# Tuning a minibinder against a bacterial inorganic triphosphatase

The target is a bacterial inorganic triphosphatase: MAKEIERKFLVIGDEWRKLAKGTHYRQGYLNSAKERTVRIRTIDDKAFLTIKGITVGVTRMEYEYEIPHADCVAMLENLAEKPIIEKSRYKIKDGDVTWEVDEFFGVNQGLIVAEVELKSEDQAFNKPSWVGEEISSDPRYFNSNLVANPYTTWKK

The starting minibinder: MTKLEPLKILINILEKIFEDLEKNGDFTEEPREFFEENMQFFEDELEEEEEEEEEEEEEEEEEDDQ

A model of the two together, with the target as the first chain:
């Protein structure tokens, strides 16, 4: 069981691209029921299956297990709920924190968000020049909403 | 292409994960129930796919036996 404290931001410009190497993700749900969620994803040439229970307060049971890459691709293509999420993740260290910048593709093409995982809610951290507006509480940017209401369908 | 083969792959993966979690002592009663519900869900899906394939084969055999 793991507890995560994250803050999420929009990204400014392109200076962050040279700070890390992107890792490619494809992910989808085999069962999106809240009580028994099953997610699979590929991360470059590796693949994983995750089972999540219901959320109780701020706690959720989570089991992640490495699975054969070819099996995951077959399940993404043939079993996963559509659309799947495709993105590249860049892990950028800045002082005591690591930023994860996700650049989305496919149905969410054009969306770039940065996340920072904190050890406590009040942990201080610097905001690099490429970190913009905080969107932690904006439900439009939740992964579940990006599946149901993809970024490419948002009005400009 | 059918869902039969991918479902068989998924069931096998889930069985291995279940065995691994039991051996490592990672299961408590509530997480076990959530995991078993997913196993049952996908096993029901597999059975439904197998029944559909068997029905198609039986229909073909009945026509040929005329």

Nothing here is measured in a lab: the structures are predicted, and each effect is called from a model's assessment of the interface.

## Helix 1, the loop and the start of helix 2

The first mutant, Met1Gln/Asp26His/Phe27Leu/Phe35Tyr, is compared with the starting design, our reference. Only Phe35, in helix 2, has a steady contact, with the target's Ile51. Computed binding is about the same, so the reference stays. His26, in the loop, rests against the target's Tyr63 and forms a backbone hydrogen bond with it, while Tyr35 loses Ile51. These changes may cancel.

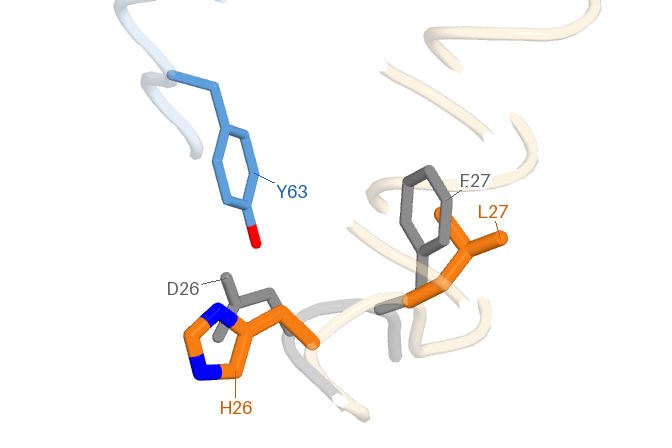
Asp26His and Phe27Leu near the target's Tyr63, with old side chains gray, new ones orange and target residues blue. Dashes in these pictures mark polar contacts in a single prediction; some don't hold up in repeat predictions, and the text doesn't count them.

In Leu4Tyr/Pro6Ile/Leu7Tyr/Glu30Tyr, the old Pro6 of helix 1 touches the target's Asn78 and Leu79, Leu7 touches Leu79, and the other two have no steady partner. This mutant is expected to be a stronger binder and becomes the reference. Ile6 also reaches the target's Ala74 and Met75, Tyr7 keeps Leu79, and Tyr30 in helix 2 finds the target's Gly53 and Ile54. Tyr4 stays unengaged, and the binder's Leu10 loses Leu79. Wider nonpolar coverage probably helps, though no single replacement can take the credit.

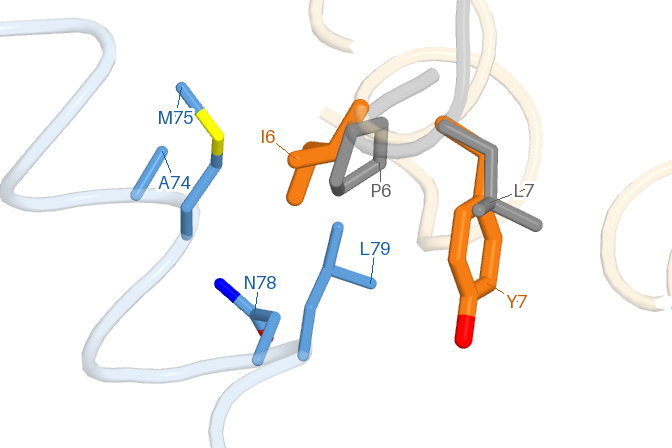
Pro6Ile and Leu7Tyr beside the target's Ala74, Met75, Asn78 and Leu79.

Lys3Tyr/Leu10Ile/Thr28Val alters three contacts: Lys3 with the target's Asn78 and Leu79, Leu10 with its Leu30 and Met75, and the loop's Thr28 with its Met61. The result is a large predicted loss, and we keep the reference. The model cannot place the mutant reliably, so there are no new contacts to read. Isoleucine branches closer to the backbone than leucine and may fit position 10 poorly.

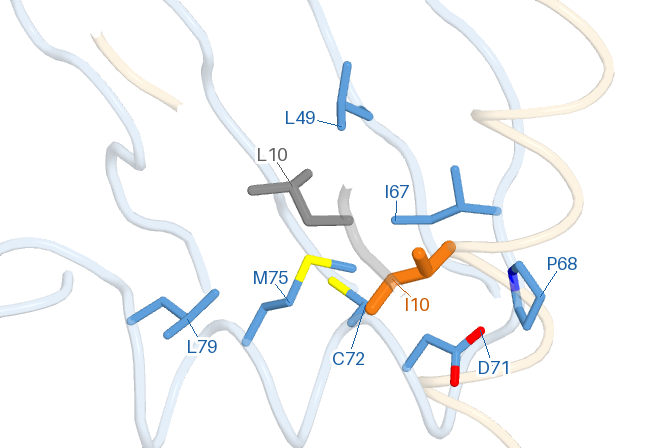
Leu10Ile, overlaid on the reference pose, among target residues including Leu49, Met75 and Leu79.

Lys3Leu/Ile6Phe/Thr28Val/Pro31Trp revisits Lys3 and Thr28, along with Ile6, which lies against the target helix from Ala74 to Leu79, and Pro31, which touches the target's Met61 and Tyr63. Computed binding goes down sharply, and the mutant is dropped. Its position on the target is uncertain. Two large rings may crowd sites that held compact side chains, although Thr28Val, shared with the previous mutant, is also a suspect.

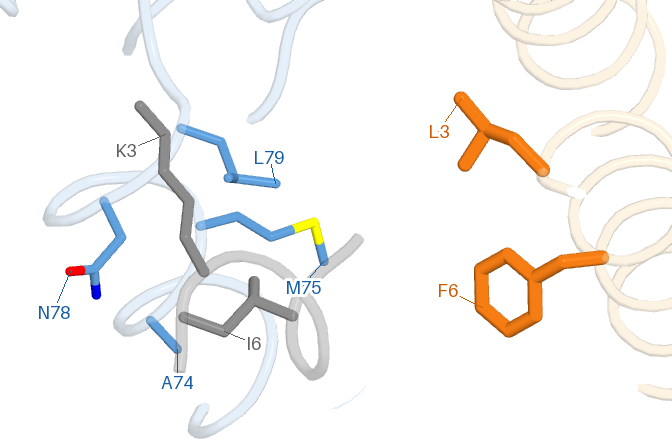
Ile6Phe and Lys3Leu, overlaid on the reference pose, by the target's Ala74, Met75, Asn78 and Leu79.

Next comes Tyr7Leu/Leu21Arg/Phe27Gln/Phe42Glu. On the target, Tyr7 meets Leu79, Leu21 meets Tyr63 and Tyr65, and Phe42 covers Leu30 and Val38; Phe27 has no steady contact. The set is predicted to diminish binding greatly and is discarded. No dependable complex emerges, plausibly because two hydrophobic contact residues become charged, and charges are costly to bury.

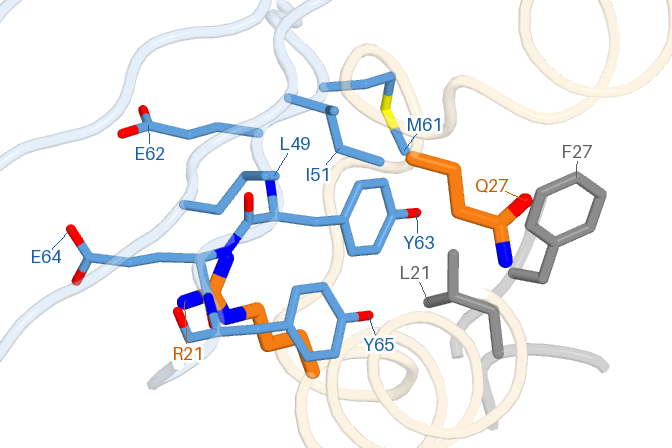
Leu21Arg and Phe27Gln, overlaid on the reference pose, near target residues including Tyr63 and Tyr65.

Ile6Thr/Tyr30Asp/Phe35Ile/Glu37Arg changes Ile6 on the target helix, Tyr30 at the target's Gly53 and Ile54, Phe35 at its Ile51, and Glu37, which forms a salt bridge with its Arg36. We get a predicted loss, and the reference holds. The binding mode is unresolved, but Arg37 would face a like charge, and Thr6 and Asp30 offer less nonpolar surface.

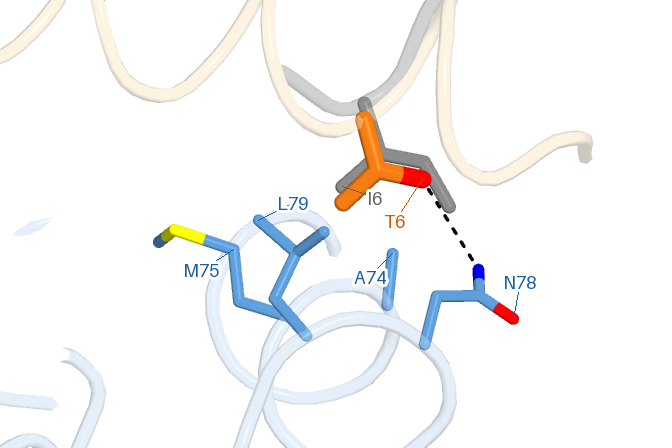
Ile6Thr beside the target's Ala74, Met75, Asn78 and Leu79.

Pro31Arg alone replaces the proline that sits near the start of helix 2, against the target's Met61 and Tyr63. It is expected to be a much weaker binder and is not kept. With no trustworthy pose, the contacts offer no explanation; in this background, a long charged side chain may be hard to accommodate.

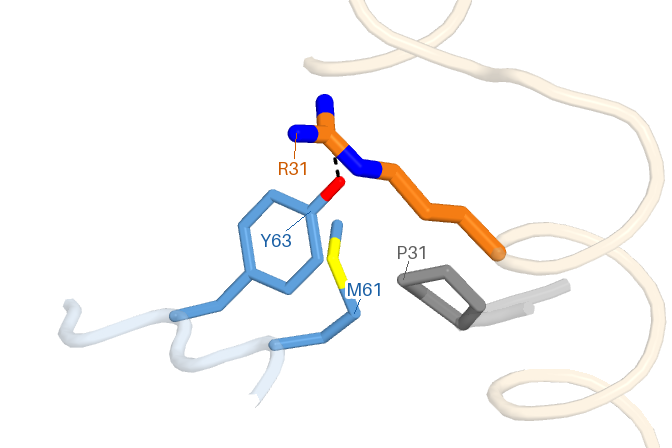
Pro31Arg near the target's Met61 and Tyr63.

## Helix 2 and its neighbours in helix 1

Glu45Leu changes a residue farther along helix 2 that has no steady target contact. Computed binding is essentially unchanged, and Glu45 stays. The leucine finds no partner either, so its hydrophobic surface apparently goes unused.

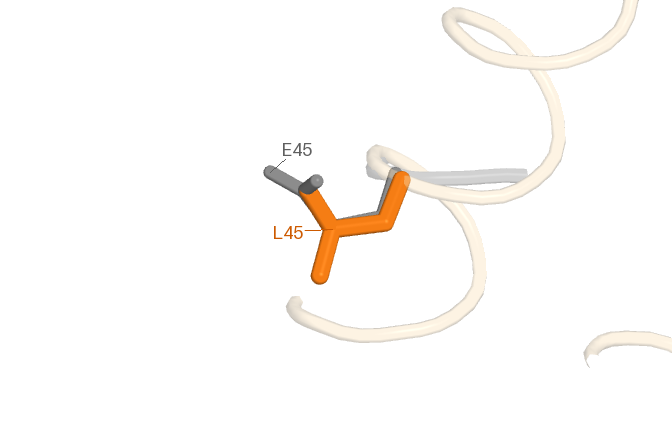
Glu45Leu, with no target residue close enough to draw.

In Leu10Val/Leu21Gln/Phe27Lys/Tyr30Phe, Leu10 starts against the target's Leu30 and Met75, Leu21 against its Tyr63 and Tyr65, and Tyr30 against its Gly53 and Ile54; Phe27 has no steady partner. Computed binding goes down steeply, leaving the reference in place. The model settles on no clear arrangement. Valine may underfill position 10, and glutamine may suit the target's tyrosine rings less well than leucine.

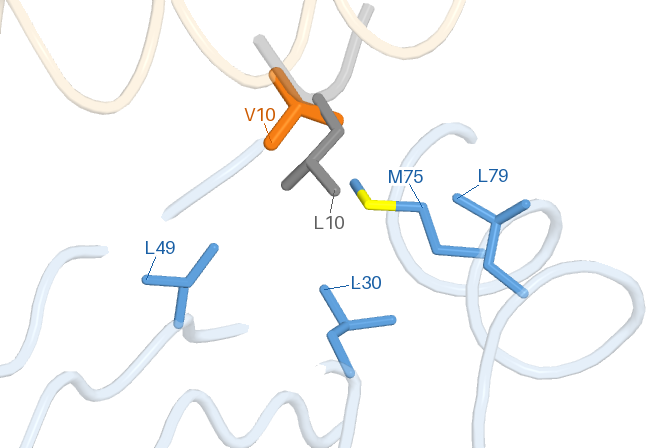
Leu10Val, overlaid on the reference pose, with the target's Leu30, Leu49, Met75 and Leu79.

Leu14Ile/Phe34Asn/Phe35Arg/Phe41Tyr acts on four interface residues. On the target, Leu14 touches Leu49, Phe34 touches Glu35, Arg36 and Ile54, Phe35 touches Ile51, and Phe41 touches Asn31. A large predicted loss follows, and nothing is carried forward. The docking is uncertain, but making two adjacent phenylalanines polar would strip much of the hydrophobic face from helix 2.

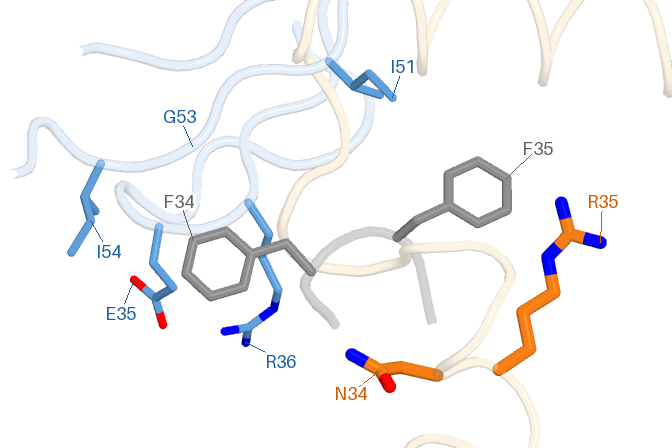
Phe34Asn and Phe35Arg, overlaid on the reference pose, near the target's Glu35, Arg36, Ile51, Gly53 and Ile54.

Met39Ile replaces a helix 2 methionine with no steady hold on the target. Predicted binding hardly moves, so Met39 remains. Ile39 is equally unengaged. Nearby, the binder's Phe35 gains the target's Tyr63 and Phe34 loses the target's Glu35, apparently an even exchange.

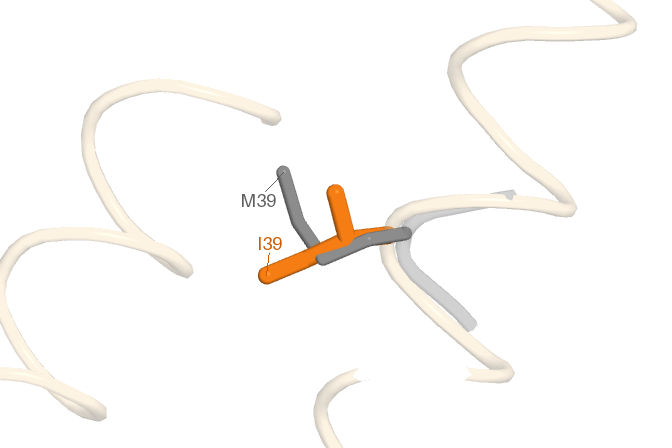
Met39Ile, with no target residue in drawing range.

## Position 34 and the target's strands

Phe34Leu/Asp44Val/Glu48Lys combines Phe34, which lies against the target's loop residues Glu35, Arg36 and Ile54, with two helix 2 residues that lack steady contacts. It is predicted to boost binding and becomes the reference. Leu34 keeps Arg36 and now meets the target's Ile51, Gly53 and Tyr63. The binder's Phe35 gains the target's Tyr65, while Leu21 loses Tyr63. The smaller leucine may seat helix 2 better on the strands. Val44 and Lys48 make no steady contact, but they reduce the binder's considerable negative charge and could also contribute.

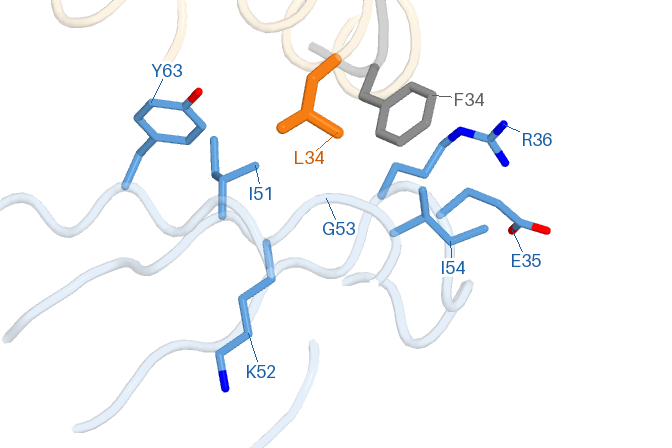
Phe34Leu among target residues including Arg36, Ile51, Gly53 and Tyr63.

Leu34Glu changes only that leucine, nestled among the target's Arg36, Ile51, Gly53 and Tyr63. It is expected to be a far weaker binder, so Leu34 stays. Glu34 just grazes the target's Glu35, Gly53 and Ile54. The binder's Tyr30 loses a hydrogen bond to the Ile54 backbone, Pro31 loses Tyr63, and Phe35 loses Tyr65. Despite the nearby Arg36, this site seems to need a nonpolar side chain, which also supports the neighbouring contacts.

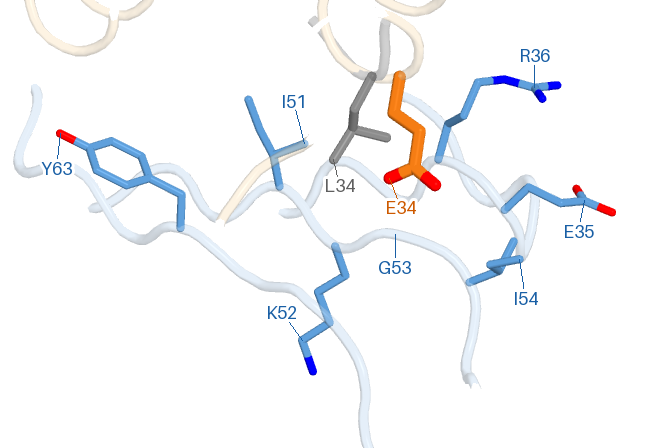
Leu34Glu near target residues including Glu35, Arg36, Ile51, Gly53 and Ile54.

## The near ends of both helices

Lys3Gln/Leu14Asn/Glu37His replaces Lys3 at the target's Asn78 and Leu79, Leu14 at its Leu49, and Glu37, the salt-bridge partner of its Arg36. Computed binding goes down a long way, and the mutant is set aside. The model gives no reliable placement. Losing both a leucine-to-leucine contact and an ion pair could account for the drop.

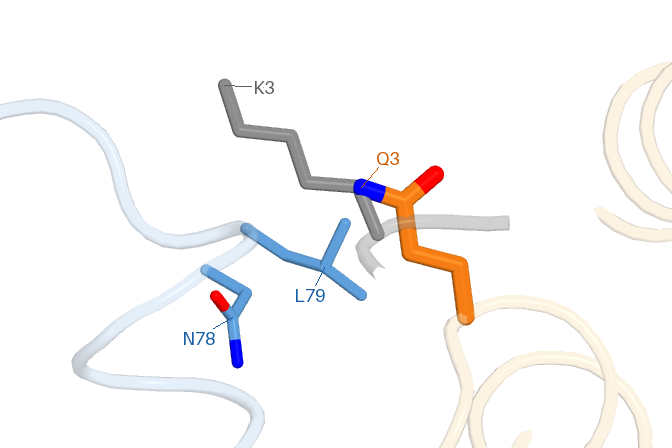
Lys3Gln beside the target's Asn78 and Leu79.

Pro31Arg returns, now on the reference carrying Leu34, Val44 and Lys48, where the proline touches only the target's Tyr63. This time it brings a predicted gain and is adopted. Arg31 keeps Tyr63, and the binder's Phe42 adds the target's Asn31. Arginine can lie well against an aromatic ring, but that alone cannot explain the reversal. Perhaps the smaller residue at 34, one helical turn away, leaves it room.

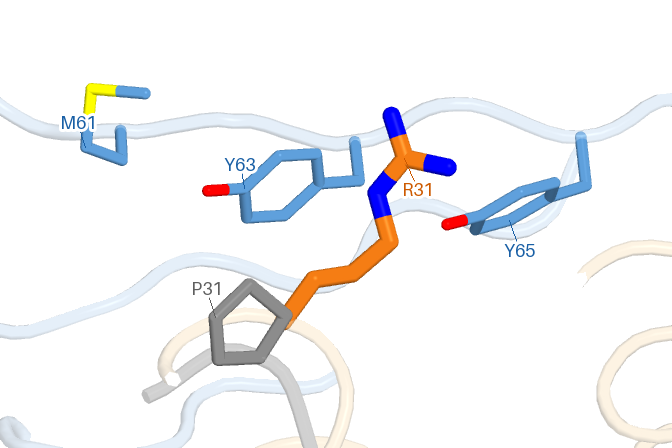
Pro31Arg near the target's Met61, Tyr63 and Tyr65.

In Thr28Ser/Glu33Tyr/Glu55Ala, the loop's Thr28 only brushes the target's Tyr63, and neither helix 2 glutamate has a steady contact. The combination is predicted to diminish binding severely and is not retained. The pose becomes uncertain, and the old contacts do not explain why. Thr28 might help set up the start of helix 2, but it is never changed alone.

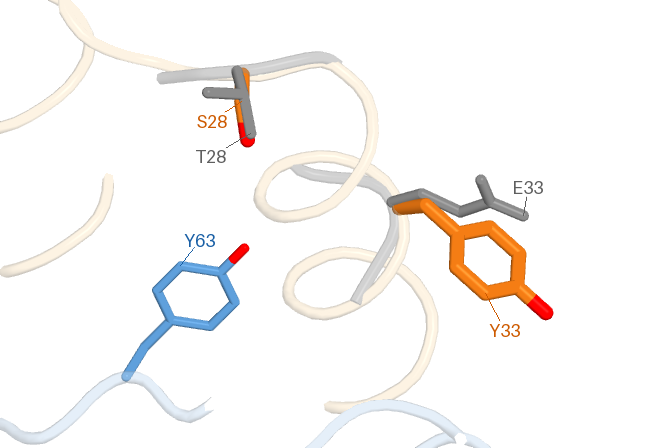
Thr28Ser and Glu33Tyr, overlaid on the reference pose, near the target's Tyr63.

Lys3His/Leu14Met/Arg31Leu/Phe41Met alters residues that touch the target's Leu79, Leu49, Tyr63 and Asn31, respectively. The predicted loss is large, and the reference is unchanged. No credible complex is available to inspect. Since three of the new side chains are hydrophobic, nonpolar character alone seems insufficient, and shape probably matters too.

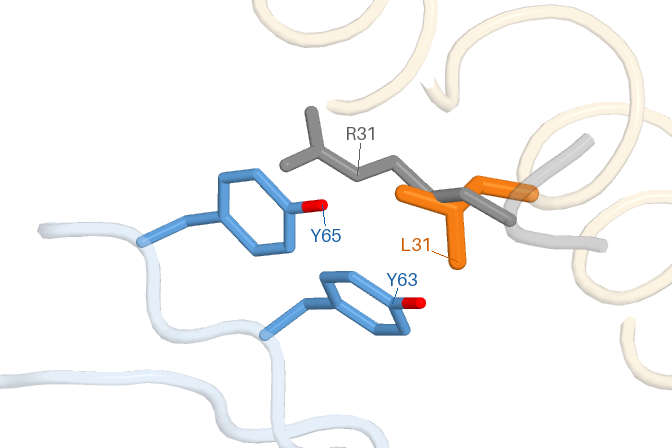
Arg31Leu, overlaid on the reference pose, by the target's Tyr63 and Tyr65.

Ile6Asn/Leu34Phe/Phe41Leu changes Ile6 on the target helix, Leu34 among the target's Arg36, Ile51, Gly53 and Tyr63, and Phe41 at its Asn31. This mutant is expected to be a much weaker binder and is passed over. Its orientation is unresolved. Asn6 would put a polar group on a largely nonpolar patch, and Phe34 recreates the pairing with Arg31 that fared poorly before.

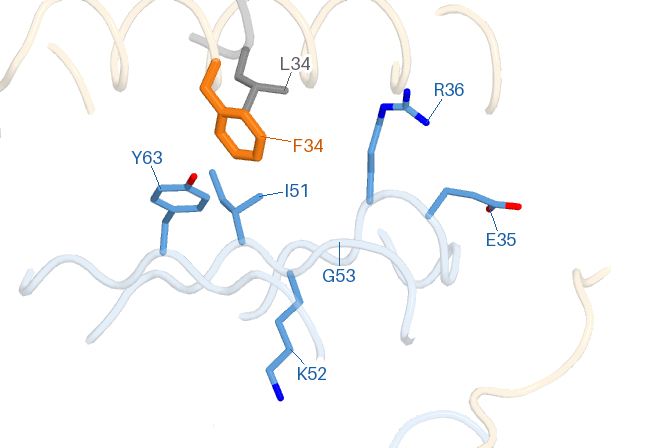
Leu34Phe among target residues including Arg36, Ile51, Gly53 and Tyr63.

Ile6Val/Glu29Pro/Glu57Ala/Asp65Asn involves one contact residue, Ile6, against the target's Ala74, Met75, Asn78 and Leu79; the three acidic residues in helix 2 have no steady partners. Computed binding goes up, and this becomes the reference. Val6 keeps the same partners, the other new residues stay unengaged, and the binder's Tyr30 loses the target's Gly53. The contacts do not explain the gain. Proline may favor the first turn of helix 2, or the lower negative charge may help.

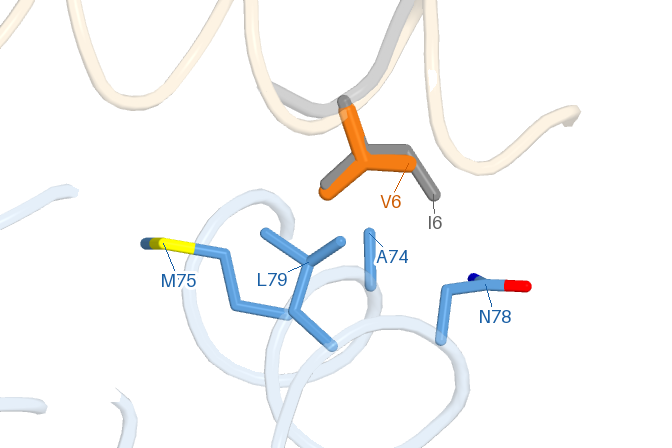
Ile6Val beside the target's Ala74, Met75, Asn78 and Leu79.

## The whole interface

That mutant is the best overall, with a confidently modelled interface and a large predicted gain over the start: MTKYEVYKILINILEKIFEDLEKNGDFTPYRRELFEENMQFFEVELEKEEEEEEEEAEEEEEEDNQ

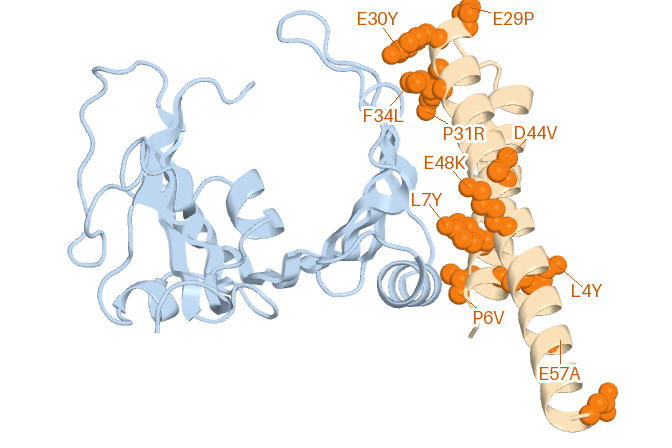
The final complex, with the target pale blue, the binder pale orange and side chains that differ from the start as orange spheres.

The predictions favor a mostly hydrophobic face spread over both binder helices. In helix 1, position 6 suits valine or isoleucine against the target's Ala74, Met75, Asn78 and Leu79, flanked by Lys3 and Tyr7. Leucines at 10, 14 and 21 cover the target's Leu30 and Met75, Leu49, and Tyr65, respectively. Ile9 and Ile13 lie against its Asp71, and Ile17 against its Tyr65.

In helix 2, the predictions favor leucine at 34 and phenylalanines at 35, 41 and 42, spanning the target's Ile51, Tyr63, Tyr65, Leu30, Asn31 and Val38. Polar groups have specific partners in the final model: the binder's Tyr30 hydrogen-bonds to the target's Ile54 backbone, Arg31 to its Tyr65, and Asn38 to its Asn31 and Arg36 backbone. Arg31 is favored only in the background that includes Leu34.

The clearest thing to avoid is an acid at position 34. Polar or bulky residues at 6, polar residues at 21, and changes to Lys3, Leu10, Leu14, Thr28, Glu37 or Phe41 also accompany predicted losses, though always alongside other replacements. Aliphatic swaps at 39 and 45, which make no steady contact with the target, bring no predicted benefit.